# A Minibinder for an Rrf2 Family Transcription Regulator

The target was a transcription regulator of the Rrf2 family from Lactobacillaceae, possibly a single domain of the full protein.

Target sequence: MQLAKSFEQAACVLVLLATQQPEIPLTADVLHERIGGSASYIRKIIRKLVVAGLVTSTSGNNGGVHLARSPEDISITDVVAAIEGTLQTFPNYGYFDRVFKDVEPVAHEGTKVVNGIFSRADQLWLDFLDQQKLATLIKELLVVTQIPVLDWTNYSDDKMAQLNALLSRMRAHK

Starting binder, a helical design of 78 residues: MPKTRKEAAELYAYYLSLAKKASGEDAKKYLIIMAEIVEDMEKRFGPDGLEVYDGVSDEDMEIADEAEELLKEVRAAQ

Computed backbone of the complex, before any changes:
Amino acid sequence: MQLAKSFEQAACVLVLLATQQPEIPLTADVLHERIGGSASYIRKIIRKLVVAGLVTSTSGNNGGVHLARSPEDISITDVVAAIEGTLQTFPNYGYFDRVFKDVEPVAHEGTKVVNGIFSRADQLWLDFLDQQKLATLIKELLVVTQIPVLDWTNYSDDKMAQLNALLSRMRAHK
Amino acid sequence: MPKTRKEAAELYAYYLSLAKKASGEDAKKYLIIMAEIVEDMEKRFGPDGLEVYDGVSDEDMEIADEAEELLKEVRAAQ
Repeated sequence: MQLAKSFEQAACVLVLLATQQPEIPLTADVLHERIGGSASYIRKIIRKLVVAGLVTSTSGNNGGVHLARSPEDISITDVVAAIEGTLQTFPNYGYFDRVFKDVEPVAHEGTKVVNGIFSRADQLWLDFLDQQKLATLIKELLVVTQIPVLDWTNYSDDKMAQLNALLSRMRAHK
Repeated sequence: MPKTRKEAAELYAYYLSLAKKASGEDAKKYLIIMAEIVEDMEKRFGPDGLEVYDGVSDEDMEIADEAEELLKEVRAAQ
């Protein structure tokens, strides 16, 4: 049992968007170039994030992608829901109901206990991840106390060195 | 080209079904049309134009990627 690869790709999309300076919006092409993988699949992920209300477009000629909410208001559970849909780790194929079909209380009530156990476990897992905010994830990933303002459209080695120097300064100015 | 994102999604699904059944040059024609629909919708509507993928299974996203690669190749060859 494991999250889809597309969950990690979606998390990467959101991290890039949350750290991108707003004056230079990211496009689907830039997101794909940075993340890699299938260009069409990155676009499908962006669409899922738009439908979930995590991402929106900007108006204008260059059309871009932005977060629809503050990174403090996006949880890991929001991303799981956008990509995985409803979590149900135990689908209940009815074998317990068949085995105990003539035994009370199963004969009249079914195996609600079994479903209840896994529904509670699923909710605990989701509740924990709902406390894990995108903003906190970014700060921990980059070892910073504030979300940096970066420019992922810039691939030159000199400019990447400048970005790493910026992060080093941010860490020093606690 | 379709006027609305919903019409584009329906047209995309139609050509996807044709591409899955076809081979050779017919399949290539359908793949090119699919990629052109996405390009047009993304240009006109930005990320909202990606509604064309809503009805496409994860398995069929491989075909969508094939379509994008083919359009790139065709344009590079002139």

The site centered on a target helix bearing Ser40, Tyr41, Arg43, Lys44, Ile46 and Arg47. It also included Ala28, the loop residue Ser38, and the strand residues Ser57, Gly64 and Val65.

All structures and binding effects here were computed, and are best read as plausible estimates rather than measurements. Each design was made from, and compared with, the best one so far, called the baseline.

Design 1. The binder received Pro47Asp and Val56Ala. Pro47, in its third helix, had rested against target Ile46, Ser57 and Val65, while the backbone of loop residue Val56 hydrogen-bonded to target Lys44. The design ranked far lower and could not be placed reliably. A charge may have suited that largely nonpolar patch poorly, but neither swap was tested alone.

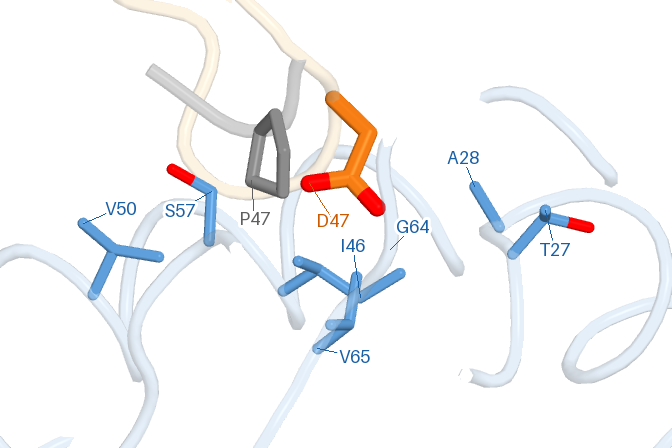
Pro47Asp laid onto the earlier pose near target Ile46, Ser57 and Val65, with the old side chain gray, the new one orange and target residues blue. The close-ups each come from a single predicted structure, whose polar contacts are dashed; the text counts only contacts that most of the models share.

Design 2. Asp54Glu lengthened a third-helix acid paired with target Arg47. Met61Thr shortened a fourth-helix residue lying against target Ser40, Tyr41 and Lys44. Predicted affinity decreased sharply, and the binding mode became uncertain. Threonine probably could not cover the surface that methionine had, although either swap could have contributed.

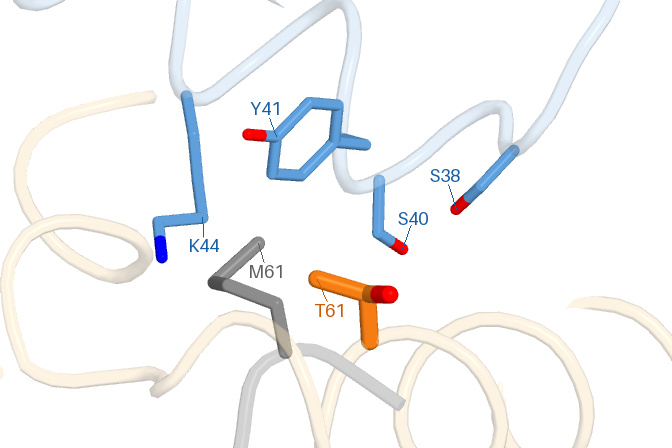
Met61Thr beside target Ser40, Tyr41 and Lys44.

Design 3. Leu50Ala and Glu51Thr altered neighbors in the third helix. Leu50 had contacted target Arg43, Ile46 and Arg47, and Glu51 had formed a salt bridge with Arg47. The calculation strongly disfavored the pair and gave no dependable complex. Removing nonpolar bulk and a complementary charge together was a likely cause.

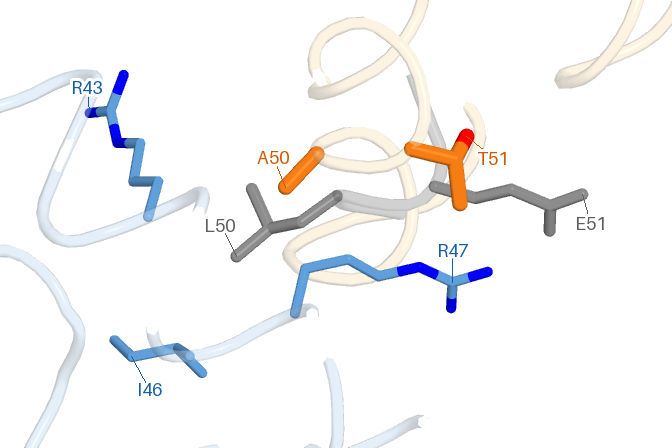
Leu50Ala and Glu51Thr with target Arg43, Ile46 and Arg47.

Design 4. Glu42Asp trimmed a second-helix acid that lay against target Arg43 and formed a salt bridge with it. This design scored below the baseline, with its placement in doubt. The charge was unchanged, so the shorter reach may have been responsible.

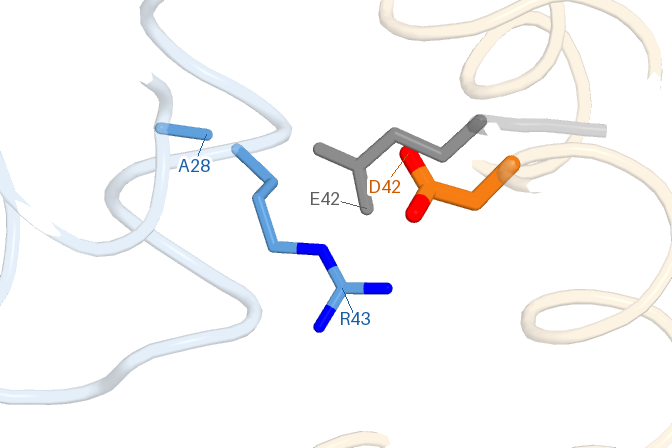
Glu42Asp near target Ala28 and Arg43.

Design 5. Leu50His changed the residue facing target Arg43, Ile46 and Arg47. Asp58Asn neutralized a fourth-helix residue that touched and hydrogen-bonded to target Tyr41. The result was a poorer predicted binder without a well-defined position. Greater polarity beside Ile46 or the loss of an acid near a basic surface could each have explained it.

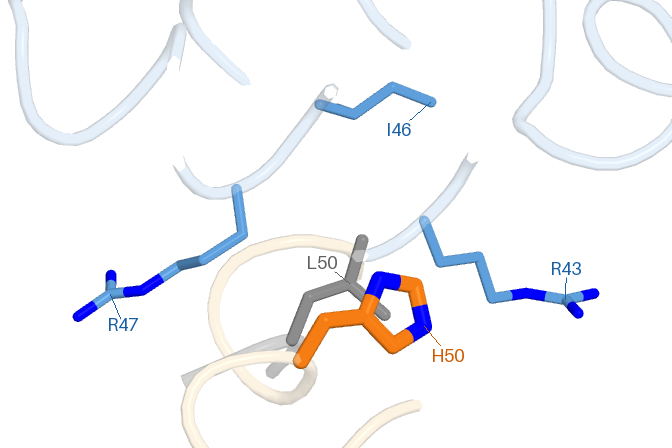
Leu50His facing target Arg43, Ile46 and Arg47.

Design 6. Asp54Glu was made alone, at the acid paired with target Arg47. It ranked lower, and no trustworthy arrangement emerged. An extra methylene may have misplaced the carboxylate. The decline was smaller than in design 2, suggesting that Met61Thr had added a penalty there.

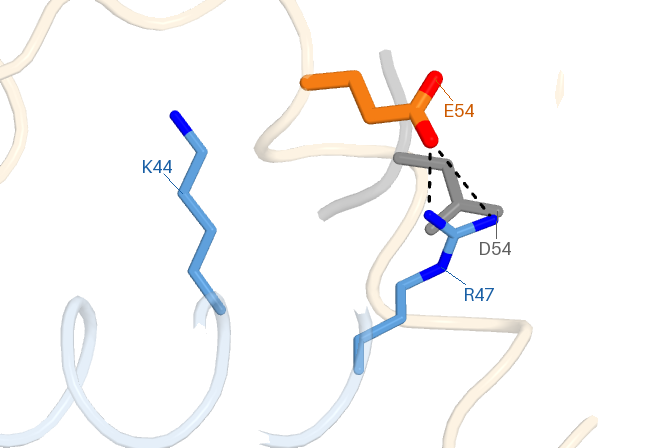
Asp54Glu near target Lys44 and Arg47.

Design 7. Leu50Tyr put an aromatic ring where leucine had met target Arg43, Ile46 and Arg47. Predicted affinity increased greatly, and this design became the baseline. Tyr50 kept Arg43 and Ile46, gave up Arg47 and reached target Ala28. Binder Glu68 gained a salt bridge with Arg43, while Glu42 stopped lying against that arginine but remained paired with it. The broad ring probably filled the space better and may have helped position Arg43 between the acids.

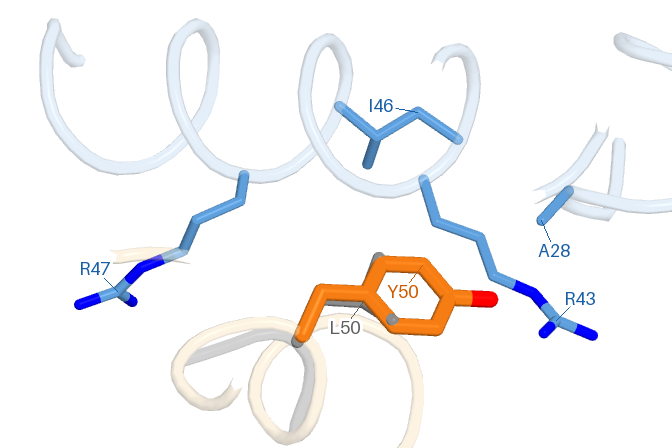
Leu50Tyr among target Ala28, Arg43, Ile46 and Arg47.

Design 8. Ser57Gln enlarged a binder loop residue that had only grazed target Lys44. The ranking was essentially unchanged, and the swap was not kept. Gln57 made no persistent contact, and the backbone hydrogen bond from binder Ala64 to target Ser40 disappeared. Both original contacts appeared to matter little.

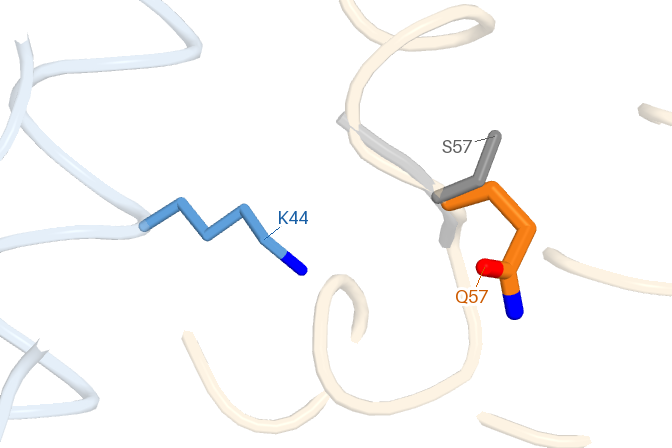
Ser57Gln near target Lys44.

Design 9. Asp58Phe replaced an acid that, in the new baseline, lay against target Tyr41 and formed a salt bridge with Lys44. The calculation disfavored it. Phe58 spread across target Ser6, Tyr41, Lys44, Ile45 and Lys48, but the salt bridge was gone, as were hydrogen bonds from binder Ala64 and Asp65 to target Ser40. Wider contact apparently did not repay those polar losses.

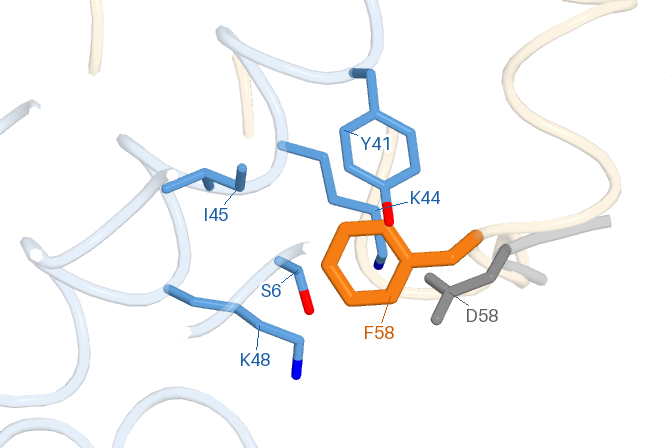
Asp58Phe among target Ser6, Tyr41, Lys44, Ile45 and Lys48.

Design 10. Tyr53Phe removed the hydroxyl from a third-helix ring resting on target Ser40, Arg43 and Lys44. It scored about level with the baseline, which was retained. Phe53 lost Ser40 but still lay against Arg43 and Lys44, suggesting that the ring did most of the work.

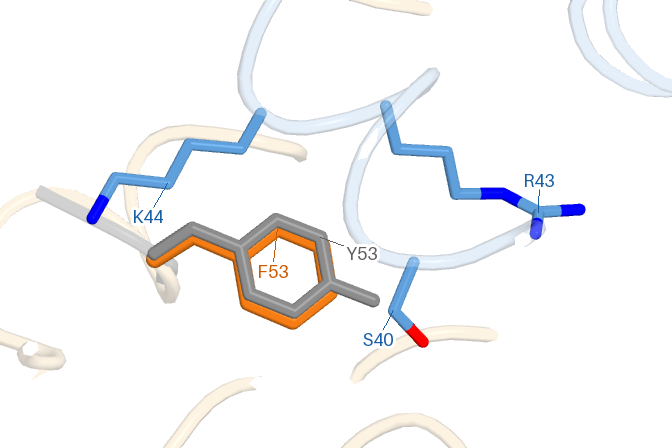
Tyr53Phe with target Ser40, Arg43 and Lys44.

Design 11. Tyr50Gln removed the ring contacting target Ala28, Arg43 and Ile46, and Glu62Lys reversed a fourth-helix charge with no lasting target contact. This was a much poorer predicted binder, and its docking was unresolved. Loss of the ring seemed the likelier cause, though added positive charge may also have counted.

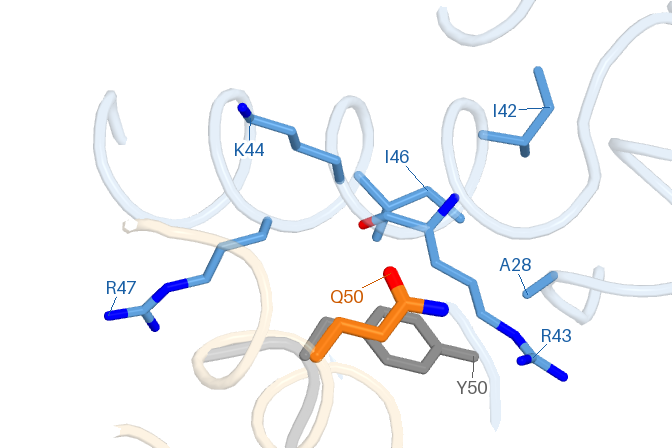
Tyr50Gln laid onto the earlier pose near target Ala28, Arg43 and Ile46.

Design 12. Glu51Asp shortened an acid paired with target Arg47, while Glu59Tyr changed a fourth-helix residue that made no regular contact. The design scored far below the baseline. Asp51 still touched Arg47 but no longer formed the salt bridge, and Tyr59 found no partner. Insufficient reach was a plausible explanation, although the swaps were not separated.

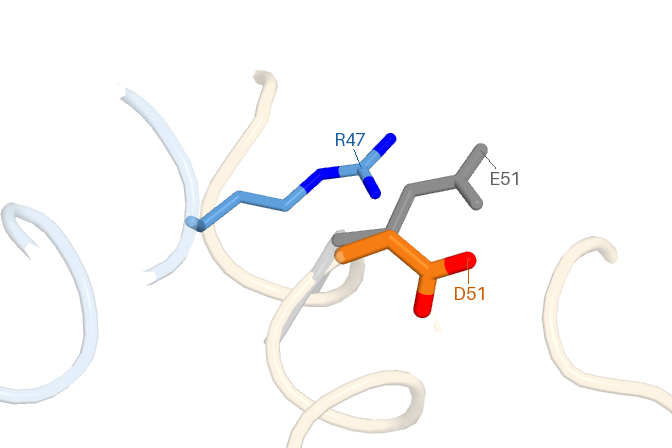
Glu51Asp beside target Arg47.

Design 13. Tyr50Asp placed an acid where the ring had met target Ala28, Arg43 and Ile46. Glu51Trp placed a large ring where an acid had paired with target Arg47. Predicted affinity decreased steeply, leaving no credible model of the complex. Each position had presumably received chemistry better suited to its neighbor.

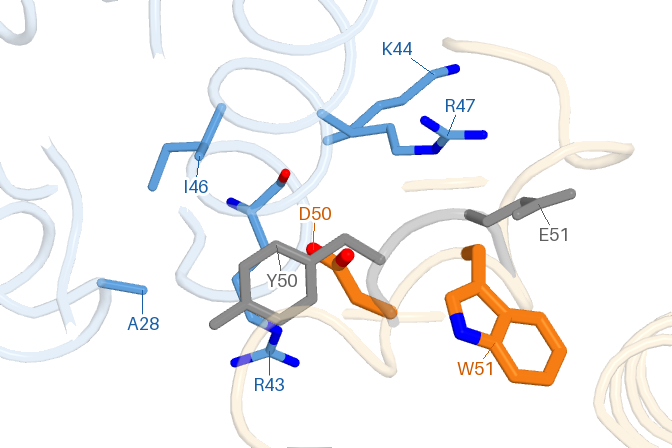
Tyr50Asp and Glu51Trp with target Ala28, Arg43, Ile46 and Arg47.

Design 14. Asp48Thr changed a third-helix residue that hydrogen-bonded to target Ser57. The design ranked much lower and had no settled orientation. That bond may have anchored this edge of the interface. Aspartate near the start of a helix can also stabilize the helix itself, so the lost contact may not have been the whole explanation.

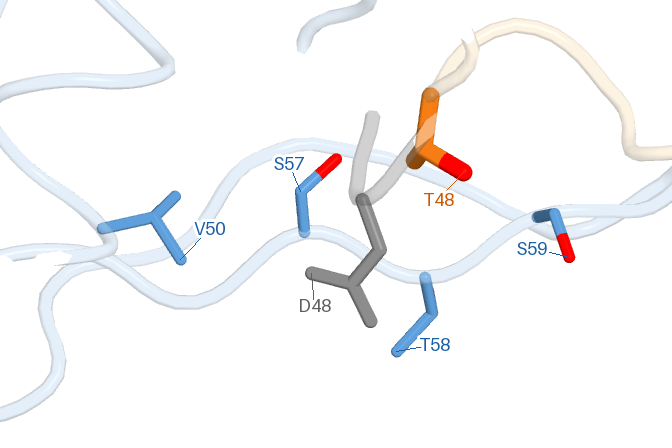
Asp48Thr near target Val50, Ser57, Thr58 and Ser59.

Design 15. Asp58Val put a small, branched side chain in place of the acid engaging target Tyr41 and Lys44. It was heavily disfavored by the calculation. Val58 only brushed Tyr41, although binder Asp54 gained a backbone hydrogen bond to Lys44. Valine seemingly supplied neither aspartate's charge nor the broad contact that may have partly compensated in phenylalanine.

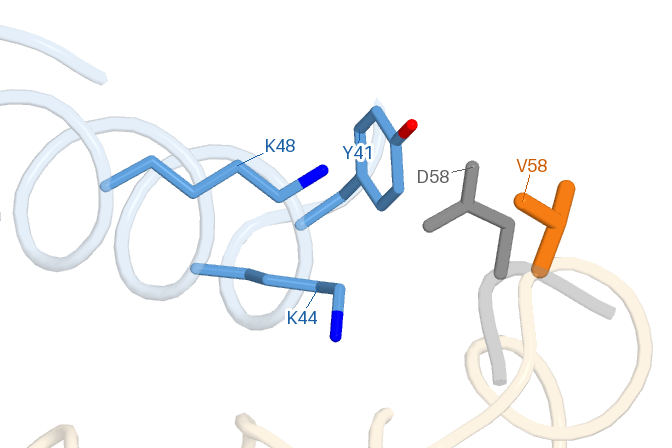
Asp58Val near target Tyr41, Lys44 and Lys48.

Design 16. Glu42Tyr and Glu51Arg replaced the acids paired with target Arg43 and Arg47, respectively. The design scored well below the baseline, by a wide margin, and could not be positioned with confidence. Neither replacement could keep its salt bridge, and Arg51 probably repelled Arg47, but their separate costs were unknown.

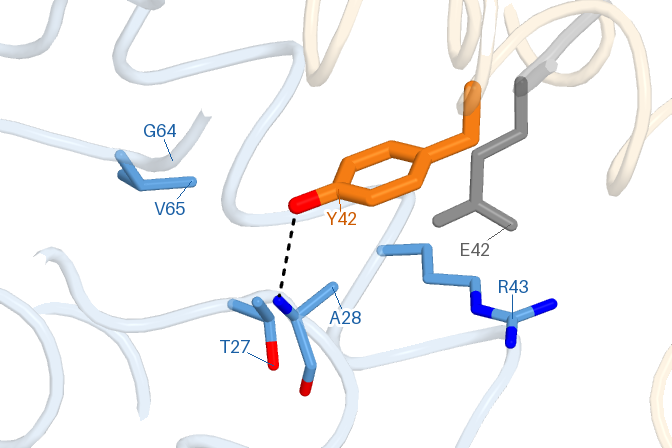
Glu42Tyr near target Ala28, Arg43 and Val65.

Design 17. Glu36Lys reversed a second-helix charge with no stable target contact. Asp65Glu lengthened a fourth-helix acid that hydrogen-bonded to target Ser38 and the backbone of Ala39 and Ser40. The design ranked higher and became the baseline. Glu65 kept those bonds and added one to the Ser40 side chain, while Lys36 stayed clear of the target. Binder Pro47 gained contact with target Gly64, and binder Ala64 lost its backbone bond to Ser40. Glutamate's reach may have improved the fit at the start of the target helix, where backbone amides welcome an acid, but neither swap could be credited alone.

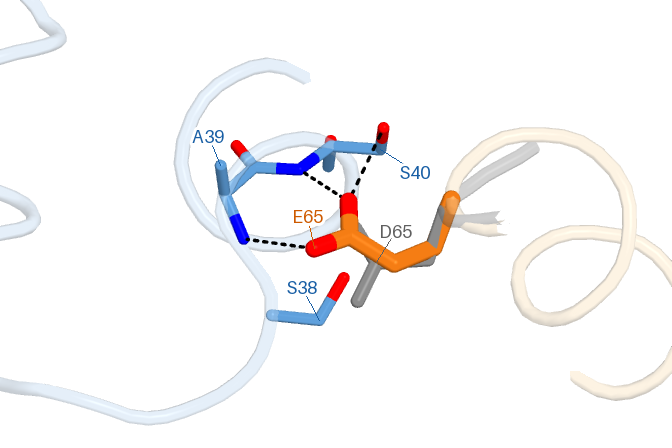
Asp65Glu with target Ser38, Ala39 and Ser40.

Design 17 was the best overall, carrying Leu50Tyr, Glu36Lys and Asp65Glu. It ranked far above the starting binder, and its interface was predicted with confidence.

Final sequence: MPKTRKEAAELYAYYLSLAKKASGEDAKKYLIIMAKIVEDMEKRFGPDGYEVYDGVSDEDMEIAEEAEELLKEVRAAQ

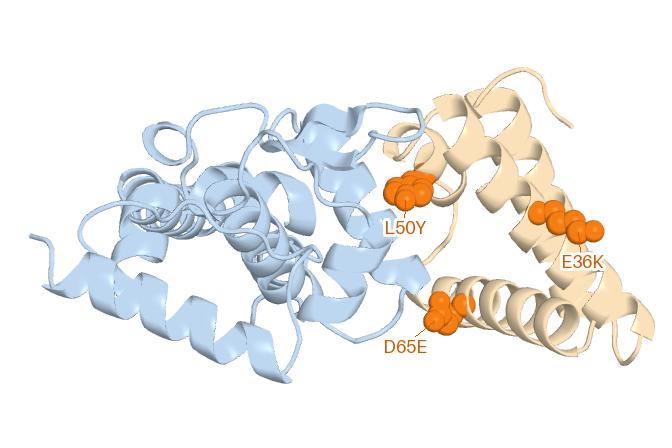
The final complex, with the target pale blue, the binder pale orange and the side chains that differ from the start shown as orange spheres.

For this target, the predictions favored aromatic packing surrounded by well-placed acids. Tyrosine was the preferred residue tested at binder position 50, against target Ala28, Arg43 and Ile46. Either tyrosine or phenylalanine served at position 53, along Arg43 and Lys44. Binder Pro47 and Met61 supplied flanking nonpolar contacts, though their importance was inferred only from paired swaps.

The favored acids were binder Glu42 and Glu68 for target Arg43, Glu51 and Asp54 for Arg47, and Asp58 for Tyr41 and Lys44. At the edges, binder Asp48 bonded to target Ser57, and Glu65 to Ser38, Ala39 and Ser40. The predictions argued against small or strongly polar residues at position 50, against replacing the interface acids with neutral or basic residues, and against treating aspartate and glutamate as interchangeable, since the preferred length differed from one position to the next.